Client: The target is dTDP-4-dehydrorhamnose reductase from Tessaracoccus coleopterorum. The site takes in a strand, a helix and nearby loops.

Target sequence: MYGQTKAAGEALVTTVPRHYLVRTSWVIGDGPNFVATMAGLAARGVTPTVVDDQYGRLTFTDELAAGIVHLLAGRPAYGTYHLTGAGPVQSWADIAADVYELCGRPRADVTPVSTATYAAGKQTAPRPQHSALSLDKIAATGFTPRPVAESLRAYLAELTRAD

Starting minibinder, 77 residues: QSSSFLIEPERRKAVSLRSDDGRYALRFYKENGKLKLDVYQFDGKTATLLATREVPLSADDEDFEVDDDEEFERFLQ

Predicted complex (target, then binder):
């Protein structure tokens, strides 16, 4: 008996074959990335300008890998799963401010800006979108993504401890 | 902006998989008798290893097929 998430009228993507379609965003790992860049700037006392009109949740590669392994080992119902870190939806400016605070700098060192504001003579665009992917489906299979705040703290602790 | 991985555990076996936008890849491989998962990020044609995680195997997963080194190198091309 196959597990199904199919409802009548769902698109062709719900036709079998048996599959997991894993959607993620804003992946952070050991290579160069936004979080590591902000941590470096904080250590140097830089006061950056960061866009505040793009929203999402960070996904640390350890969590991405853990969720995929969970699906392959447990084989819950086939279909589409969203896999990101848990917690509140944040802009890049919010994330940068969190990094600054965790690095011992004031959040106010980060200046939020719209994507359009830096272009001379152009109107400030409305907020372009939010991409808060619901994690309810993967959580119902028994995989609880870690809150971004926890993962971020752990990541930065490892990054700075290796000094 | 989101990235998606299509994983077909019974049809495609868990071999190297590129995300739909080409930005990331998963590589499953065996090393010293253990199944491992690497996550890669691409910058043009350059692949950067982002993370490695050991995959716990069950008895049912012992026949889990993975790419050999030549298949993976072609996948990166």

How do they fit together?

Consultant: All structures and binding outcomes here are computed, not measured. The binder's first strand pairs with the target's, as S3, F5 and I7 make backbone hydrogen bonds to target T24, V22 and Y20. Its third and fourth strands rest against the target helix. Each step mutates the incumbent, the best design so far.

Client: What do E10Q and L50Q do together?

Consultant: They score far above the start, and both are kept. In a binder loop, Q10 trades a salt bridge with target R18 for simple packing. On the fourth strand, L50 bonds backbone to backbone with target D30; Q50 also bonds to that backbone and nestles against G29, D30 and T61. A polar side chain may suit this loop, though the step cannot separate the mutations.

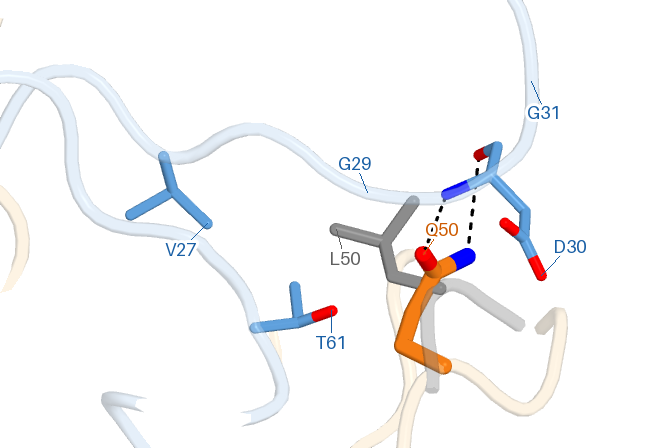
L50Q, old side chain gray and new orange, with target G29, D30 and T61 in blue. In every panel, a dashed line is a polar contact in that particular model; only those that persist from model to model count as bonds in the text.

Client: What about V39N?

Consultant: It ranks far worse. The third-strand valine lies against target A65, whereas asparagine hydrogen-bonds to the backbone of T61. That bond probably fails to repay the cost of burying a polar group.

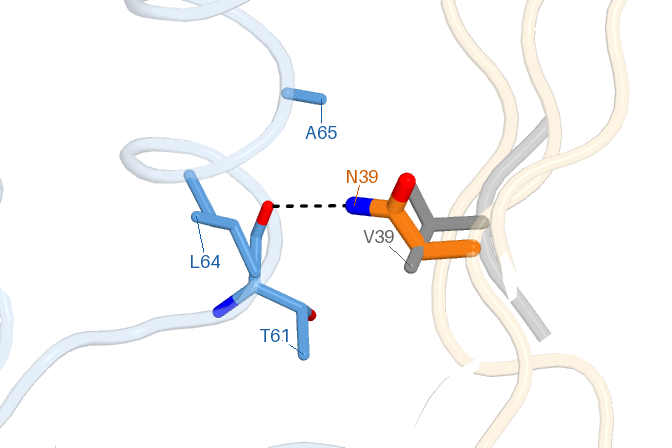
V39N beside target T61, L64 and A65.

Client: And V39E?

Consultant: By the model, it is far less likely to bind. No reliable pose emerges to compare with valine's contact on target A65, but a charge plausibly suits this nonpolar spot poorly.

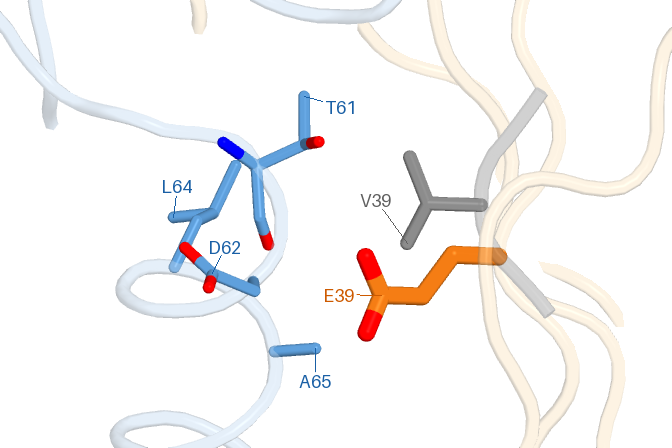
V39E with target T61, D62, L64 and A65.

Client: How does Q1H with R53V fare?

Consultant: The pair scores far below the incumbent. H1 loses the backbone bond to target W26. On the fourth strand, V53 still touches target A65 but gives up arginine's salt bridge with D62. Either loss could be responsible.

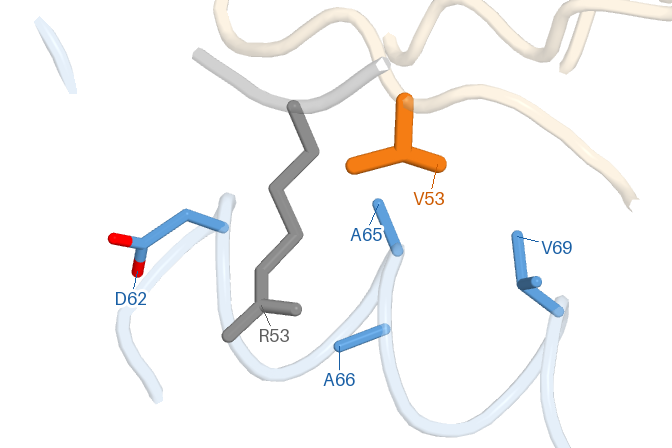
R53V near target D62, A65, A66 and V69.

Client: What happens with V55K?

Consultant: It ranks better and becomes the incumbent. Valine, on the fourth strand, only grazes target V69 and L72, while lysine lies against both and A73. Its long hydrocarbon stem probably supplies the reach that valine lacks.

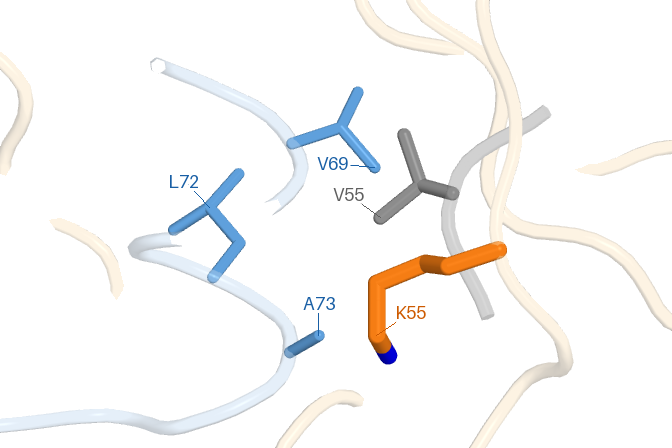
V55K alongside target V69, L72 and A73.

Client: And E8P?

Consultant: That scores below the incumbent. Both residues merely brush the target around R18, but the binder's neighbouring P9 loses target L72 and R75 and meets R18 instead. Proline's rigidity may redirect this binder loop.

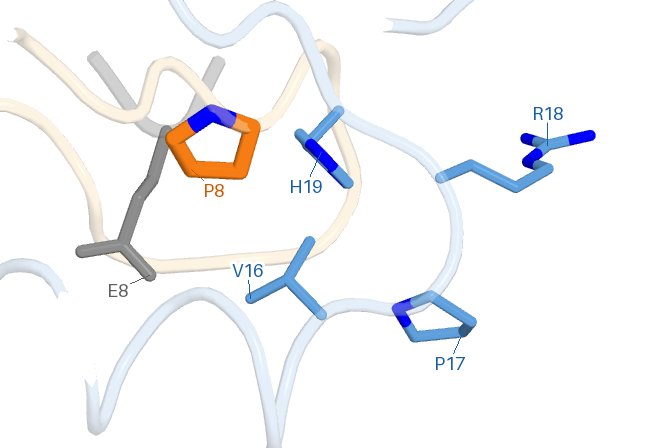
E8P near target P17, R18 and H19.

Client: What does L6E do?

Consultant: The ranking hardly moves, so L6 stays. This first-strand leucine rests on target H19 and L21; glutamate loses L21 but adds a hydrogen bond to H19, perhaps an even trade.

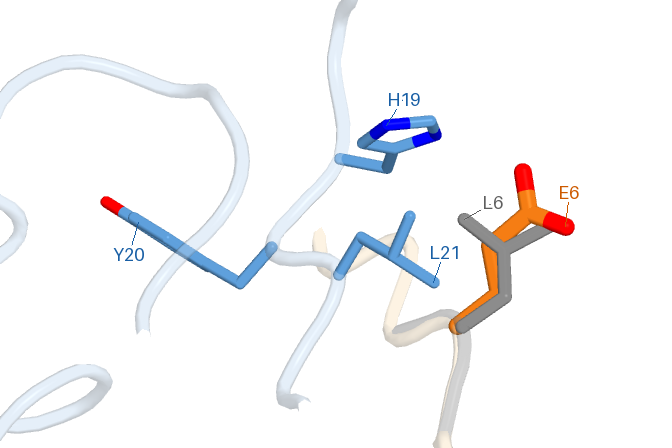
L6E with target H19, Y20 and L21.

Client: How about Q41R?

Consultant: It scores about level and is not kept. The third-strand glutamine skims target G29, D30 and P32, while arginine bonds to the backbone of D30 and P32 and leans on P32. The extra contacts bring no evident predicted gain.

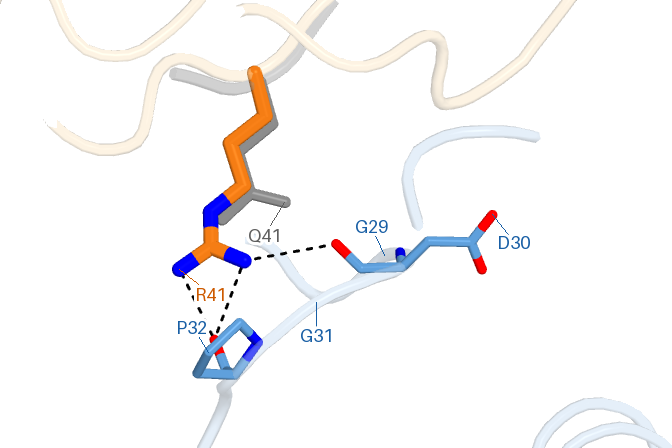
Q41R beside target G29, D30, G31 and P32.

Client: And S16P?

Consultant: It ranks about the same, and S16 remains. Neither residue at this binder loop position holds a lasting contact with the target.

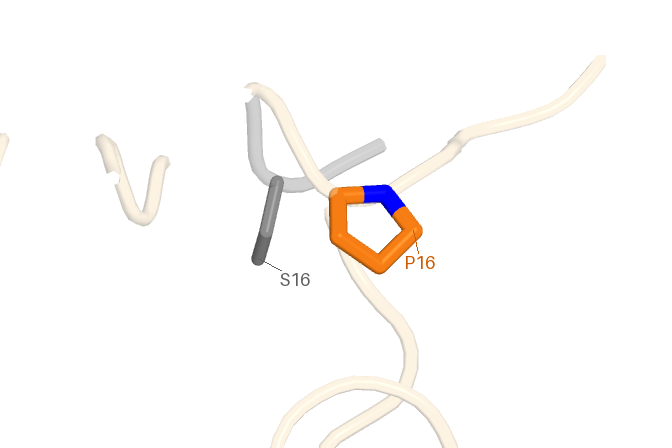
S16P, with no target residue close enough to draw.

Client: What comes of Q50T?

Consultant: The model finds it about as likely to bind, so Q50 stays. Threonine preserves the packing on target G29, D30 and T61 and the bond to D30's backbone, adding hydrogen bonds to T61. Either polar side chain seems to serve.

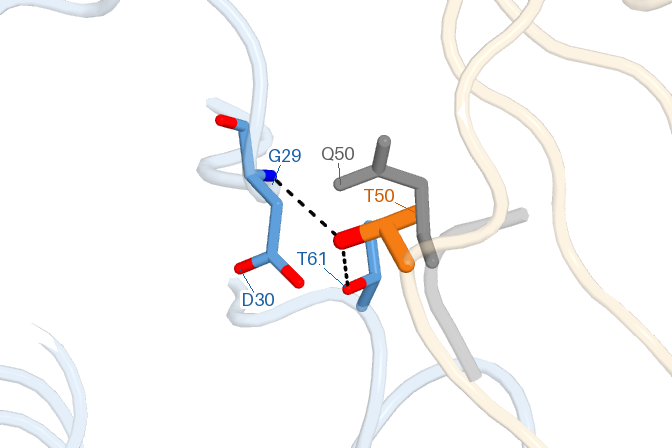
Q50T with target G29, D30 and T61.

Client: What if L6E and Q41R are combined?

Consultant: They roughly tie with the incumbent, which stands. E6 again exchanges target L21 for a bond to H19, and R41 again reaches the backbone of target D30 and P32. Two neutral mutations remain neutral together.

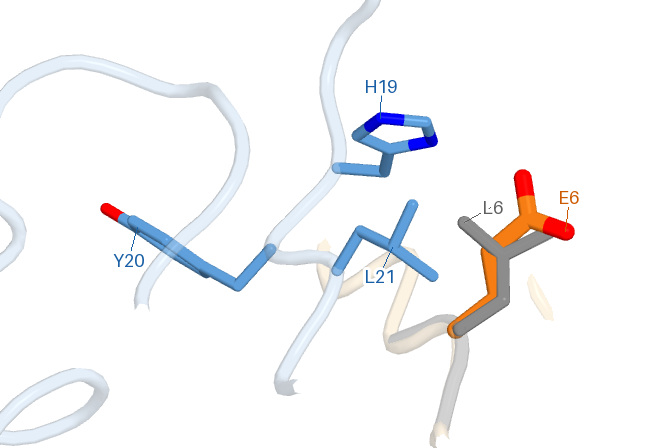
L6E, from the paired step, near target H19, Y20 and L21.

Client: And S3M with K55M?

Consultant: This pair ranks worse. M3 retains the backbone bond to target T24 and adds packing on T24 and V27, while M55 touches the same helix residues as lysine. Elsewhere, binder D60 loses its hold on target R75. That may matter, but neither mutation can be singled out.

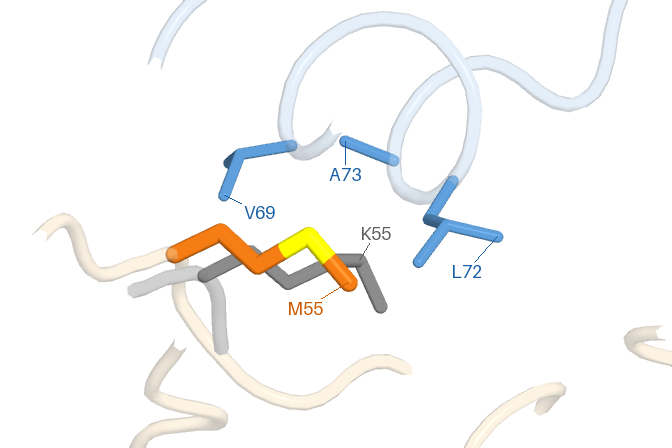
K55M beside target V69, L72 and A73.

Client: How do Q50L and D60E fare?

Consultant: Together they score far below the incumbent. L50 still meets target G29 and T61 but loses D30, hydrogen bond included, and binder R53 loses its salt bridge to target D62. In its binder loop, E60 keeps aspartate's backbone bond and packing with target R75, so suspicion falls on position 50.

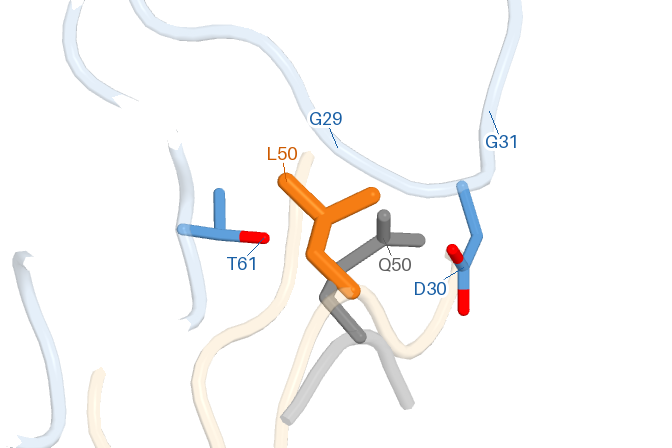
Q50L near target G29, D30, G31 and T61.

Client: What about F5K with L37R?

Consultant: Binding is far less likely, by the model. In the incumbent, F5 covers target L64, and L37 sits against A65, I68 and V69. The variant cannot be placed with confidence. Two positive charges probably disrupt this hydrophobic patch, though their separate effects are unknown.

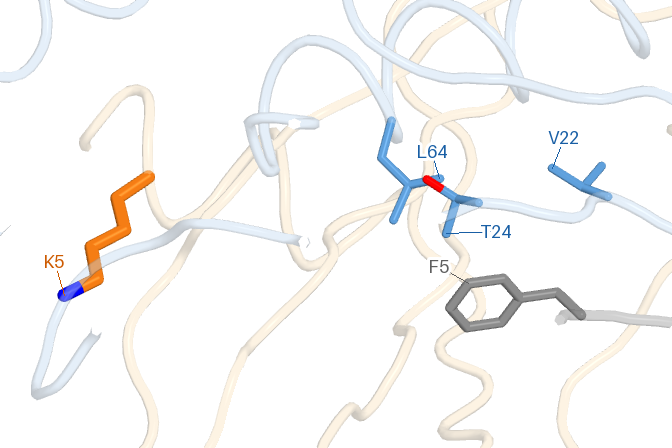
F5K, laid onto the earlier design's pose, with target V22, T24 and L64.

Client: And L6F?

Consultant: Its rank is essentially unchanged, and leucine stays. Phenylalanine keeps target H19 and swaps L21 for V13 and V16. Binder position 6 appears to accept quite different side chains.

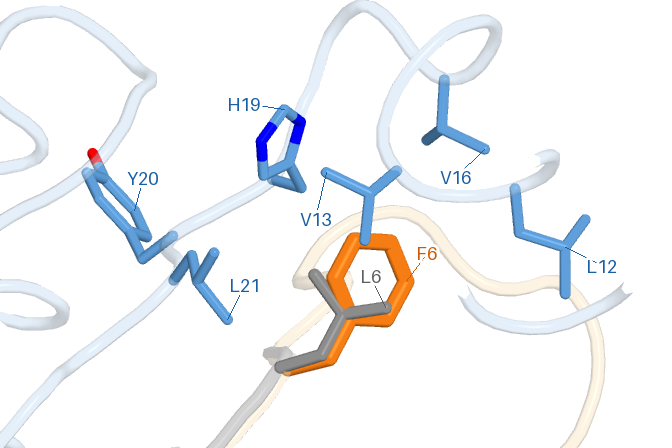
L6F among target V13, V16, H19 and L21.

Client: What does D60E do alone?

Consultant: It scores on a par with the incumbent and is not adopted. Aspartate's backbone bond and packing with target R75 dwindle to a glancing touch. The neutral result points to Q50L as the main cause of that earlier pair's drop.

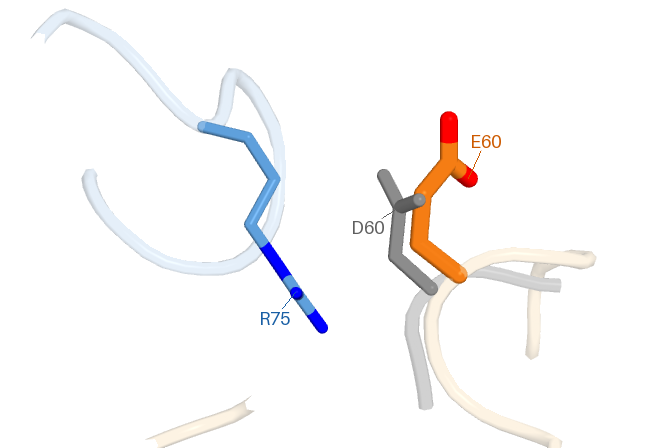
D60E beside target R75.

Client: How about L17V?

Consultant: It scores above the incumbent and takes its place. Neither leucine nor valine at this binder loop position makes a persistent target contact, so the contacts do not explain the gain.

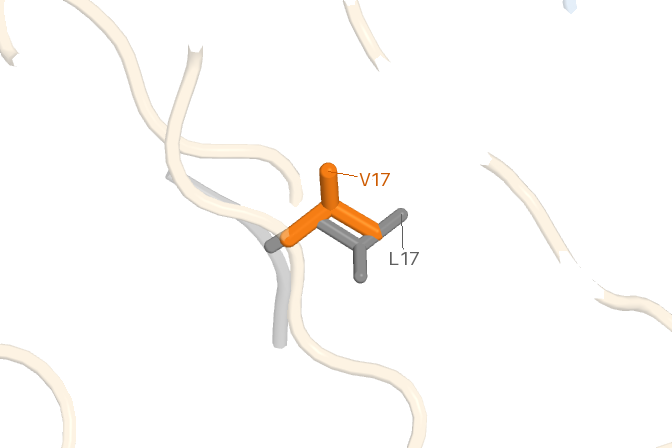
L17V, with no target residue near enough to show.

Client: And D60E with V17 in place?

Consultant: Again it ranks about the same, so D60 stays. Glutamate rests against target R75 without aspartate's backbone bond, which suggests that bond is dispensable.

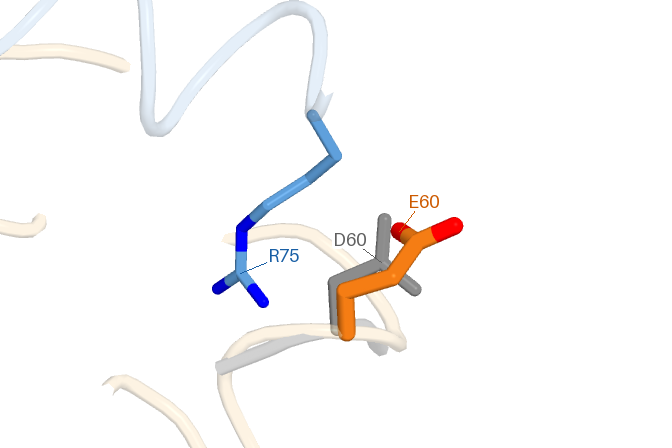
D60E in the V17 design, with target R75.

Client: Which design is best overall?

Consultant: The one carrying E10Q, L17V, L50Q and V55K. It ranks far better than the start, and its interface is predicted with confidence.

Its sequence: QSSSFLIEPQRRKAVSVRSDDGRYALRFYKENGKLKLDVYQFDGKTATLQATREKPLSADDEDFEVDDDEEFERFLQ

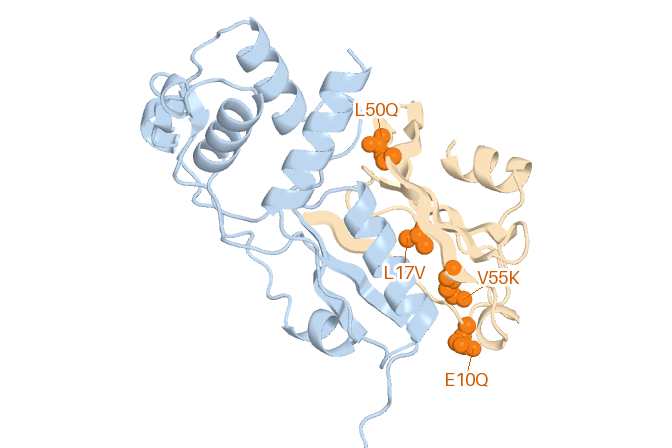
The final complex, target pale blue and binder pale orange, with side chains that differ from the start as orange spheres.

Client: What does this target want from a binder?

Consultant: The predictions favor strand pairing beside a hydrophobic face. Binder positions 1, 3, 5 and 7 bond to the backbone of target W26, T24, V22 and Y20, while binder F5, I7, L26, F28, L37 and V39 cover the helix. They favor keeping that face nonpolar, avoiding asparagine or glutamate at 39 and paired positive charges at 5 and 37.

Along the binder's fourth strand, they favor glutamine or threonine over leucine at 50, apparently to hydrogen-bond with the backbone of target D30, and lysine over valine at 55, reaching across target V69, L72 and A73. Binder R53, with its salt bridge to target D62, and Q1 look worth keeping, though they are only replaced together. Valine is preferred to leucine at binder position 17 for reasons unknown, while proline at 8 and the methionine pair at 3 and 55 are disfavored. Binder positions 6, 16, 41 and 60 tolerate the mutations tried, and new contacts there do not by themselves improve predicted binding.